# Tuning a minibinder against a Bacillaceae DNA repair methyltransferase

The surface covered by this binder consisted of a glutamate-rich helix, the loop leading into it, and neighboring strands and loops. It belonged to methylated-DNA--protein-cysteine methyltransferase from Bacillaceae, and the 90-residue minibinder met it with two helices.

Target sequence: MRFGRGELDMEKHVVYYESPIGWLQIIGTNEGIERIDVVERGRDQNEKVAEPLMQSLEELEQYFQKKRTSFSMPLKLVGTPFQLRVWEALQTIPYGQTVSYADIAKQIGQPKAVRAVGNAVGNNPITIVVPCHRVVRTGGGLGGYAWGTERKKWLLTHETR

Starting binder sequence: MLSEAELEAAIERLKREGYLEVLAILKELRERFGDNPANRDLIQEGYGQMYIAYQAYRRGNLGPRETLRELDRILREVRRRAREIRRRNQ

This is the structural model for those sequences.
């Protein structure tokens, strides 16, 4: 039973997108995208798809076709104040560029918090769109990626060519 | 609703553009019916049905012509139900 269409719609929607780095599970509401994870395979989805999720499908398709270099889908990031500062800083890294974990620590005003920055980068809830793959080690080492270093390398190579 | 010539052109765009062709059709649906908030659930159901049809096409379970016929059927059904919603709310 559904009434009160002026109320905030908190219903979660899920879609699956088959990408060059594997299946992406995209979760969000009418307010925005909350999570993008790499998963082993796609599954059945809701029969309804909220507008932010349709936008995410469009923008990811364009990104993987090299027709888009930045994202405009609405995001709903939830985390500690420190995590939010890190994830917001990640969103400033331009397509095709990388920064170090130390660069992010400086950017958020906590230059000594490099290990904590690494942990927050690794807990990024919205892969690709919040571009944690663009953070690398000082001196050029790749660093980690929640979904594996081969996928990280693929994304970085995709963005340079 | 689609003429044969329009269908053939859409088939070529689907083969060339993939999911971006589906999204162009969805944009048209949003533009035509999205101004009425009573249509939100209807439009979101349309989005889901069209995405499922595209997935069937990607997996080879639906040919390109059949995919576009299904997308057109969904659009016609959304249009029909949007008229019903408007009539009931008057």
């Amino acid at each position: 039973m559904r009434f009160g269409r002026g109320e905030l719609d908190m219903e979660k929607h899920v879609v699956y997108y088959e990408s060059p780095i594997g299946w992406l599970q995209i979760i969000g509401t009418n307010e925005g995208i909350e999570r993008i994870d790499v998963v082993e395979r796609g599954r059945d989805q809701n029969e309804k798809v909220a507008e932010p999720l349709m936008q995410s499908l469009e923008e990811l398709e364009q990104y993987f076709q090299k027709k888009r270099t930045s994202f405009s889908m609405p995001l709903k990031l939830v985390g500690t104040p420190f995590q939010l500062r890190v994830w917001e800083a990640l969103q400033t890294i331009p397509y095709g560029q990388t920064v170090s974990y130390a660069d992010i620590a400086k950017q958020i005003g906590q230059p000594k918090a490099v290990r904590a920055v690494g942990n927050a980068v690794g807990n990024n809830p919205i892969t690709i769109v919040v571009p944690c793959h663009r953070v690398v080690r000082t001196g050029g080492g790749l660093g980690g990626y929640a979904w594996g270093t081969e996928r990280k390398k693929w994304l970085l190579t995709h963005e340079t060519r | 609703m689609l003429s044969e010539a329009e269908l053939e052109a859409a088939i070529e765009r689907l083969k060339r553009e993939g999911y971006l062709e589906v999204l162009a059709i969805l944009k048209e649906l949003r533009e035509r019916f999205g101004d009425n908030p009573a249509n939100r659930d209807l439009i979101q159901e349309g989005y889901g049905q069209m995405y499922i049809a595209y997935q069937a096409y990607r997996r080879g379970n639906l040919g390109p012509r059949e995919t576009l016929r299904e997308l057109d059927r969904i659009l016609r059904e959304v249009r029909r139900r949007a008229r019903e919603i408007r009539r009931r709310n008057q």

Nothing was measured in a lab: all structures and outcomes were computed predictions. Each step placed one mutation in the working design, the best binder so far, and was judged against it.

## The target's helix and the charges around it

Step 1 made Y19H in the binder's first helix, where the tyrosine rested against target L57 and E61. The prediction for Y19H was that binding went sharply down. No reliable bound arrangement emerged, perhaps because the smaller, more polar histidine could not cover the leucine as tyrosine had.

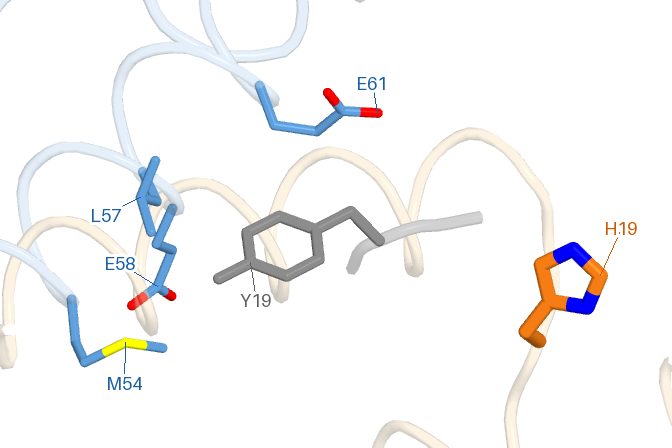
Y19H overlaid on the earlier pose near target M54, L57, E58 and E61, with the old side chain gray, the new one orange and target residues blue. In every panel, a dashed line is a polar contact in that particular model; the text follows the consensus of the predictions, so the two can differ.

Step 2 put R58P into the second helix, replacing an arginine that formed a salt bridge with target E18. In the working design, it seemed highly unfavorable to predicted binding, and the binder's placement became uncertain. Proline lacks both the charge and a backbone NH, so it may have disturbed the helix as well as removing the bridge.

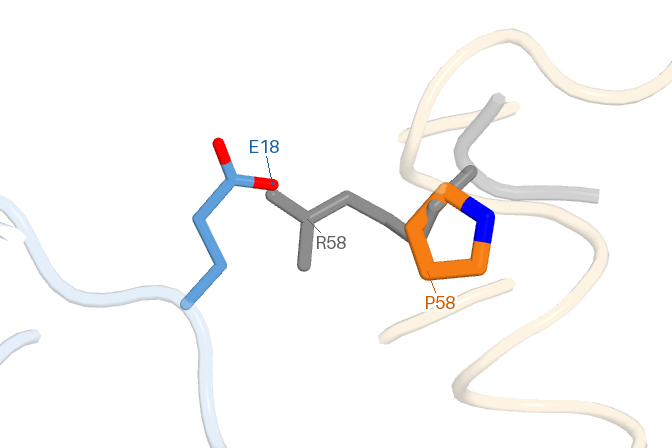
R58P beside target E18.

Step 3, R30N, changed a first-helix arginine that lay against target E51 and paired with its charge. With R30N, the binder was predicted to hold the target far less firmly. No dependable complex was modelled, and a short, neutral asparagine probably could not replace the salt bridge.

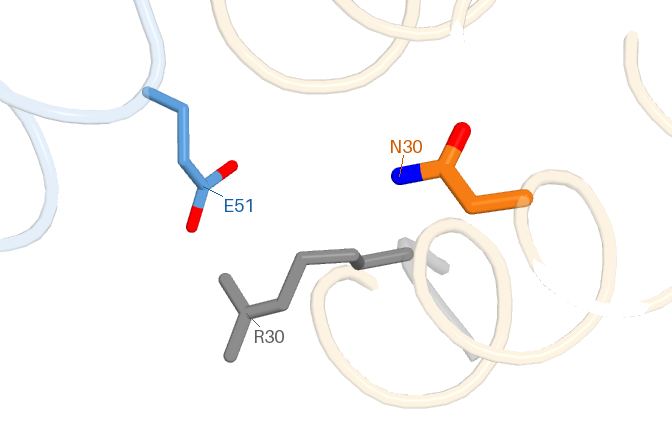
R30N overlaid on the earlier pose, with target E51.

Step 4 introduced D41W in the second helix, where the aspartate sat against target loop residue K48 in a salt bridge. The variant's computed affinity fell far below that of the working design. Its contacts could not be read with confidence, but tryptophan removed the complementary charge and may have crowded the loop.

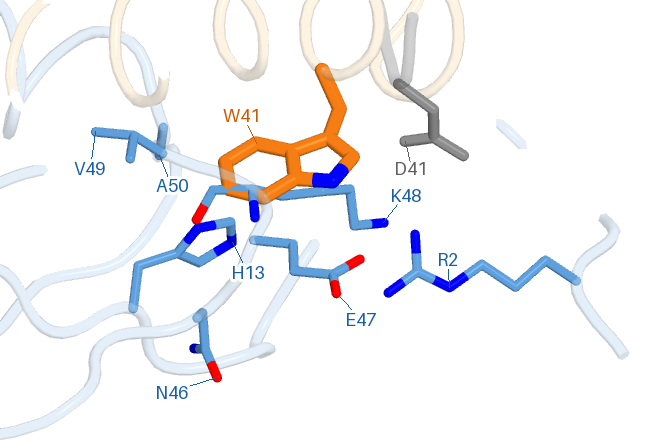
D41W overlaid on the earlier pose, with target R2, H13 and N46 through A50.

Step 5 returned with Y19D to the binder tyrosine covering target L57 and E61. Applied to this binder, it was predicted to be severely detrimental, leaving no clear docking position. Like histidine, aspartate offered less nonpolar surface, and its charge was probably also unwelcome among the target's glutamates.

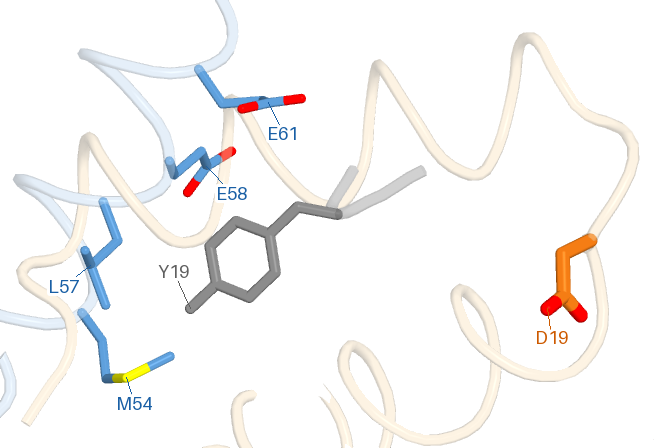
Y19D overlaid on the earlier pose, with target M54, L57, E58 and E61.

Step 6 tried R30Y at the arginine paired with target E51. The R30Y variant was dropped, as it was expected to bind much worse. It too lacked a trustworthy pose, suggesting that a large neutral side chain replaced the positive charge no better than a small one.

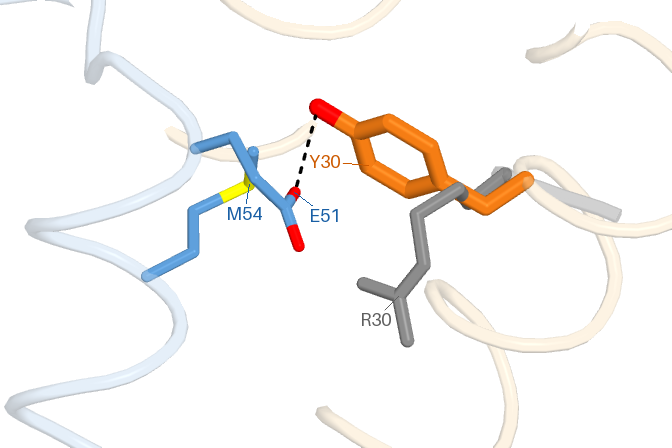
R30Y beside target E51 and M54.

## Along the binder's second helix

Step 7, Y47D, replaced a tyrosine that lay across target V49, E51 and M54 and hydrogen-bonded to E51. The computed call was a steep fall in binding, with no settled fit. Aspartate likely left the nonpolar side chains uncovered while bringing a like charge toward target E51. The starting binder was still the working design.

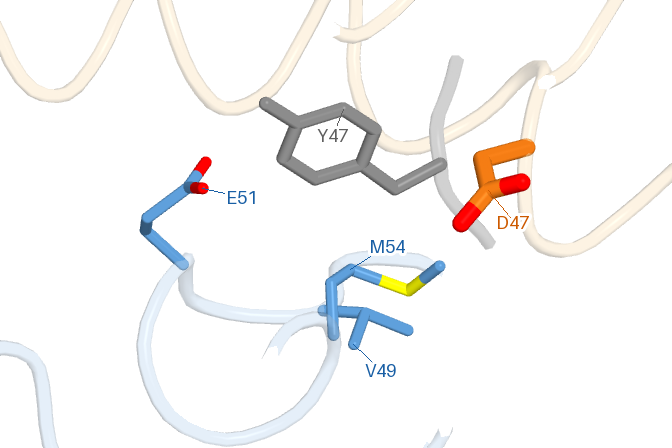
Y47D overlaid on the earlier pose, with target V49, E51 and M54.

Step 8 made I52N, at an isoleucine with no consistent target contact. This mutation appeared favorable to modelled binding and was carried forward. The asparagine only grazed target Q45, while binder Y47 gained a hydrogen bond to the backbone of target M54. Binder L20, L26 and R30 lost their packing against target Q62, M54 and E51, respectively. An amide may have suited the polar loop better than isoleucine, but the contacts did not clearly explain the gain.

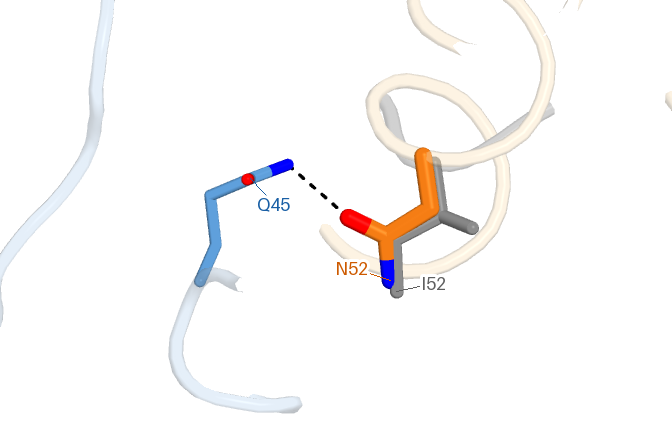
I52N beside target Q45.

Step 9 placed R58H in the I52N design, again replacing the salt-bridge partner of target E18. With R58H, the modelled binder held the target less firmly, so arginine stayed. Histidine still touched target E18 and hydrogen-bonded to it. Binder Y47 shifted its hydrogen bond from target M54 back to E51, and binder Y51 leaned against target Y16. Histidine is mostly uncharged at neutral pH, so it probably replaced only part of what arginine supplied.

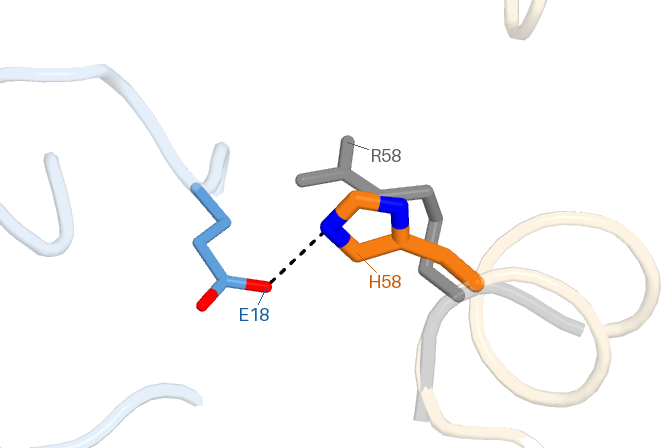
R58H beside target E18.

Step 10 repeated Y47D in the I52N background, where the tyrosine covered target V49 and M54 and bonded to the M54 backbone. Predicted affinity decreased greatly relative to the working design, and the complex was again poorly defined. The tyrosine's hydrogen-bond partner differed between the two backgrounds, so its ring packing may have been the shared requirement.

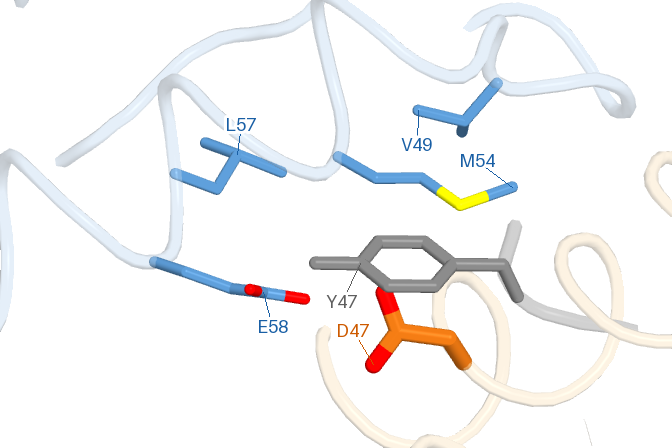
Y47D overlaid on the earlier pose, with target V49, M54, L57 and E58.

Step 11, Y51R, changed a tyrosine that hydrogen-bonded to the backbone of target Y16 and contacted target L57. In this binder, Y51R was predicted to be very harmful to binding, and no convincing pose remained. Arginine can donate hydrogen bonds, but it probably could not mimic a rigid ring spanning the target's strand and helix.

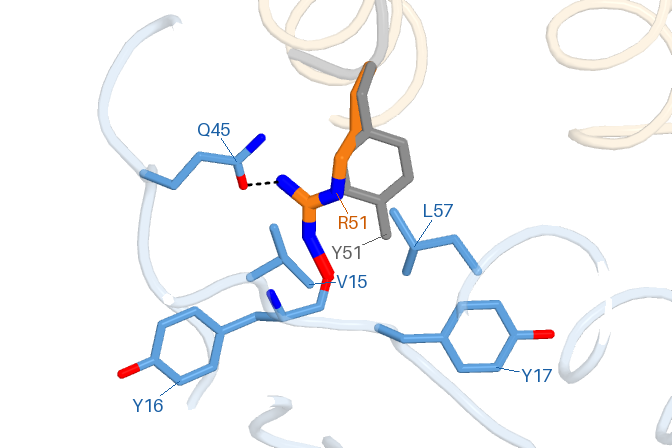
Y51R among target V15, Y16, Y17, Q45 and L57.

Step 12 made Q44R. The glutamine nestled among target K48, V49, A50 and M54, hydrogen-bonded to target N30, and shared a backbone-to-backbone hydrogen bond with V49. The Q44R variant was discarded, with far worse computed binding. Its position on the target was unresolved; the longer arginine may have been too bulky for this niche, or repelled by target K48.

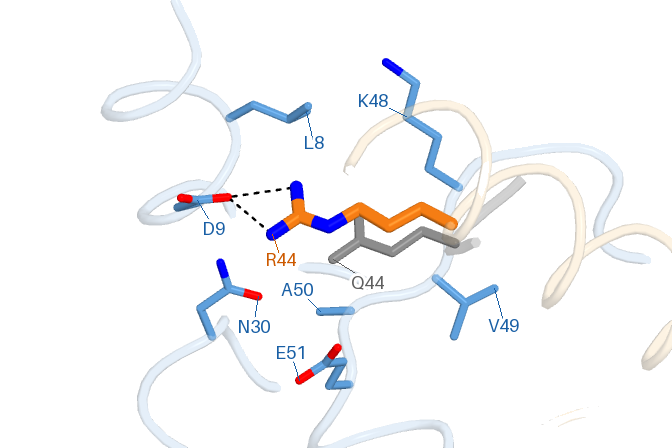
Q44R among target L8, D9, N30 and K48 through E51.

## The binder's first helix and the facing glutamates

Step 13 introduced L23R, at a leucine lying against target E58. The call for L23R was that predicted binding went up, and it joined I52N in the working design. The binder shifted on the target, and the arginine settled against target E51 in a salt bridge. Binder Y19 moved from target E61 to E58, binder Y54 gained a hydrogen bond to target E61, and binder L20 left target Q65 and K67. A positive side chain plausibly suited this acidic helix, although the benefit may have come from the rearrangement as a whole.

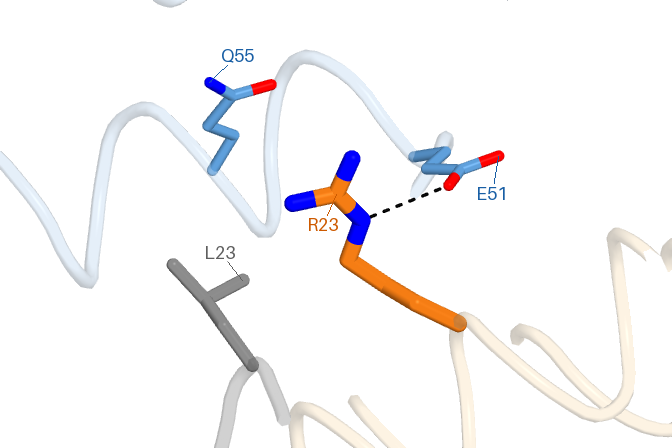
L23R with the old binder overlaid on the new pose, near target E51 and Q55.

Step 14, R23K, exchanged that arginine, now paired with target E51, for lysine. It seemed strongly unfavorable to computed binding and was not kept. The lysine lay against target E58 and formed its salt bridge there instead. Charge alone was apparently insufficient: arginine's reach and broad guanidinium group may have favored a pairing that lysine did not.

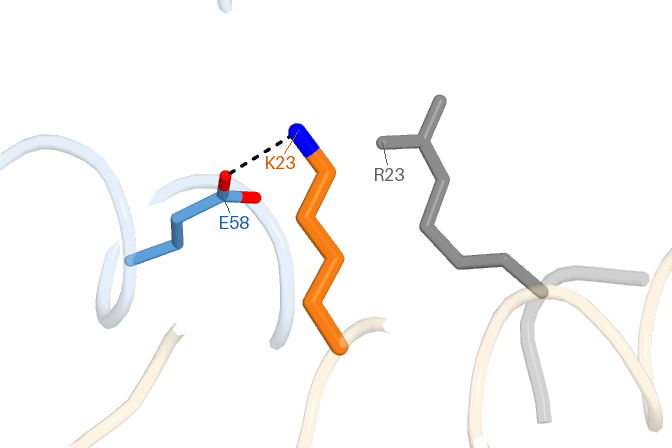
R23K with the old binder overlaid on the new pose, near target E58.

Step 15 made the same exchange, R30K, at the other binder arginine bridged to target E51. With R30K, the binder was expected to grip the target less firmly, and the working design stood. The lysine found no lasting contact. Binder R23 lost its bridge to target E51, and binder Y19 and Y54 lost their recently gained contacts. Meanwhile, binder L26 met target E51 and M54, and binder Y47 bonded to the M54 backbone. Together with R30N and R30Y, this suggested that the position needed arginine's shape as well as its charge.

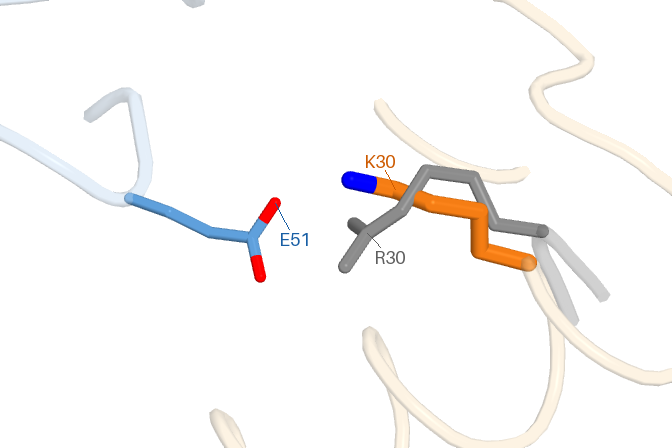
R30K beside target E51.

Step 16 tested R16Y, at a first-helix arginine that had no regular partner on the target. The variant's predicted affinity increased relative to the working design, and the mutation was kept. The tyrosine only brushed target E58 and Q62, while binder Y47 gained packing against target L57 and binder R59 formed a salt bridge with target E18. The benefit may have been indirect, since the tyrosine's own light contacts hardly explained it.

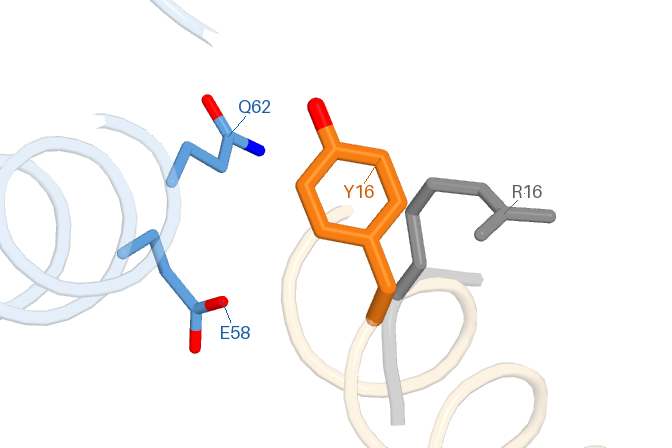
R16Y beside target E58 and Q62.

## The interface as a whole

The best design was R16Y/L23R/I52N. It was predicted to bind far better than the starting binder, with a confidently modelled interface.

Final binder sequence: MLSEAELEAAIERLKYEGYLEVRAILKELRERFGDNPANRDLIQEGYGQMYNAYQAYRRGNLGPRETLRELDRILREVRRRAREIRRRNQ

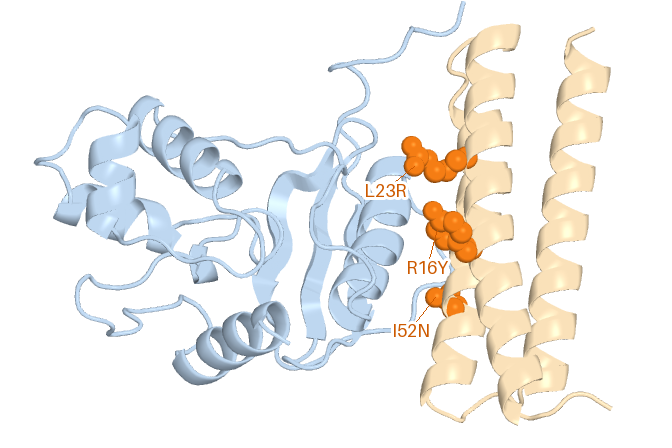
The whole final complex, with the target pale blue, the binder pale orange and the side chains of R16Y/L23R/I52N as orange spheres.

The predictions favored tyrosines at binder positions 19, 47 and 51, which together covered target V49, M54 and L57. They also favored glutamine at 44, fitted closely against the target's loop, and aspartate at 41, paired with target K48.

Around this center, the acidic surface favored arginine at binder positions 23, 30 and 58. In the final model, binder R30 bridged to target E51, binder R58 to target E61, and binder R59 to target E18. R23 was no longer among the main contacts, so its advantage could not be tied to one lasting salt bridge. Asparagine was preferred to isoleucine at binder position 52, where it ultimately hydrogen-bonded to target N46 and the Q45 backbone. Tyrosine was preferred to arginine at binder position 16, for less evident reasons.

The predictions argued against trading the central tyrosines for smaller or charged residues, putting proline at 58, crowding the target's loop from 41 or 44, and treating lysine as equivalent to arginine at 23 or 30. What they favored was aromatic cover for the target's nonpolar patch, compact polar side chains along its loop, and arginines placed within reach of its glutamates.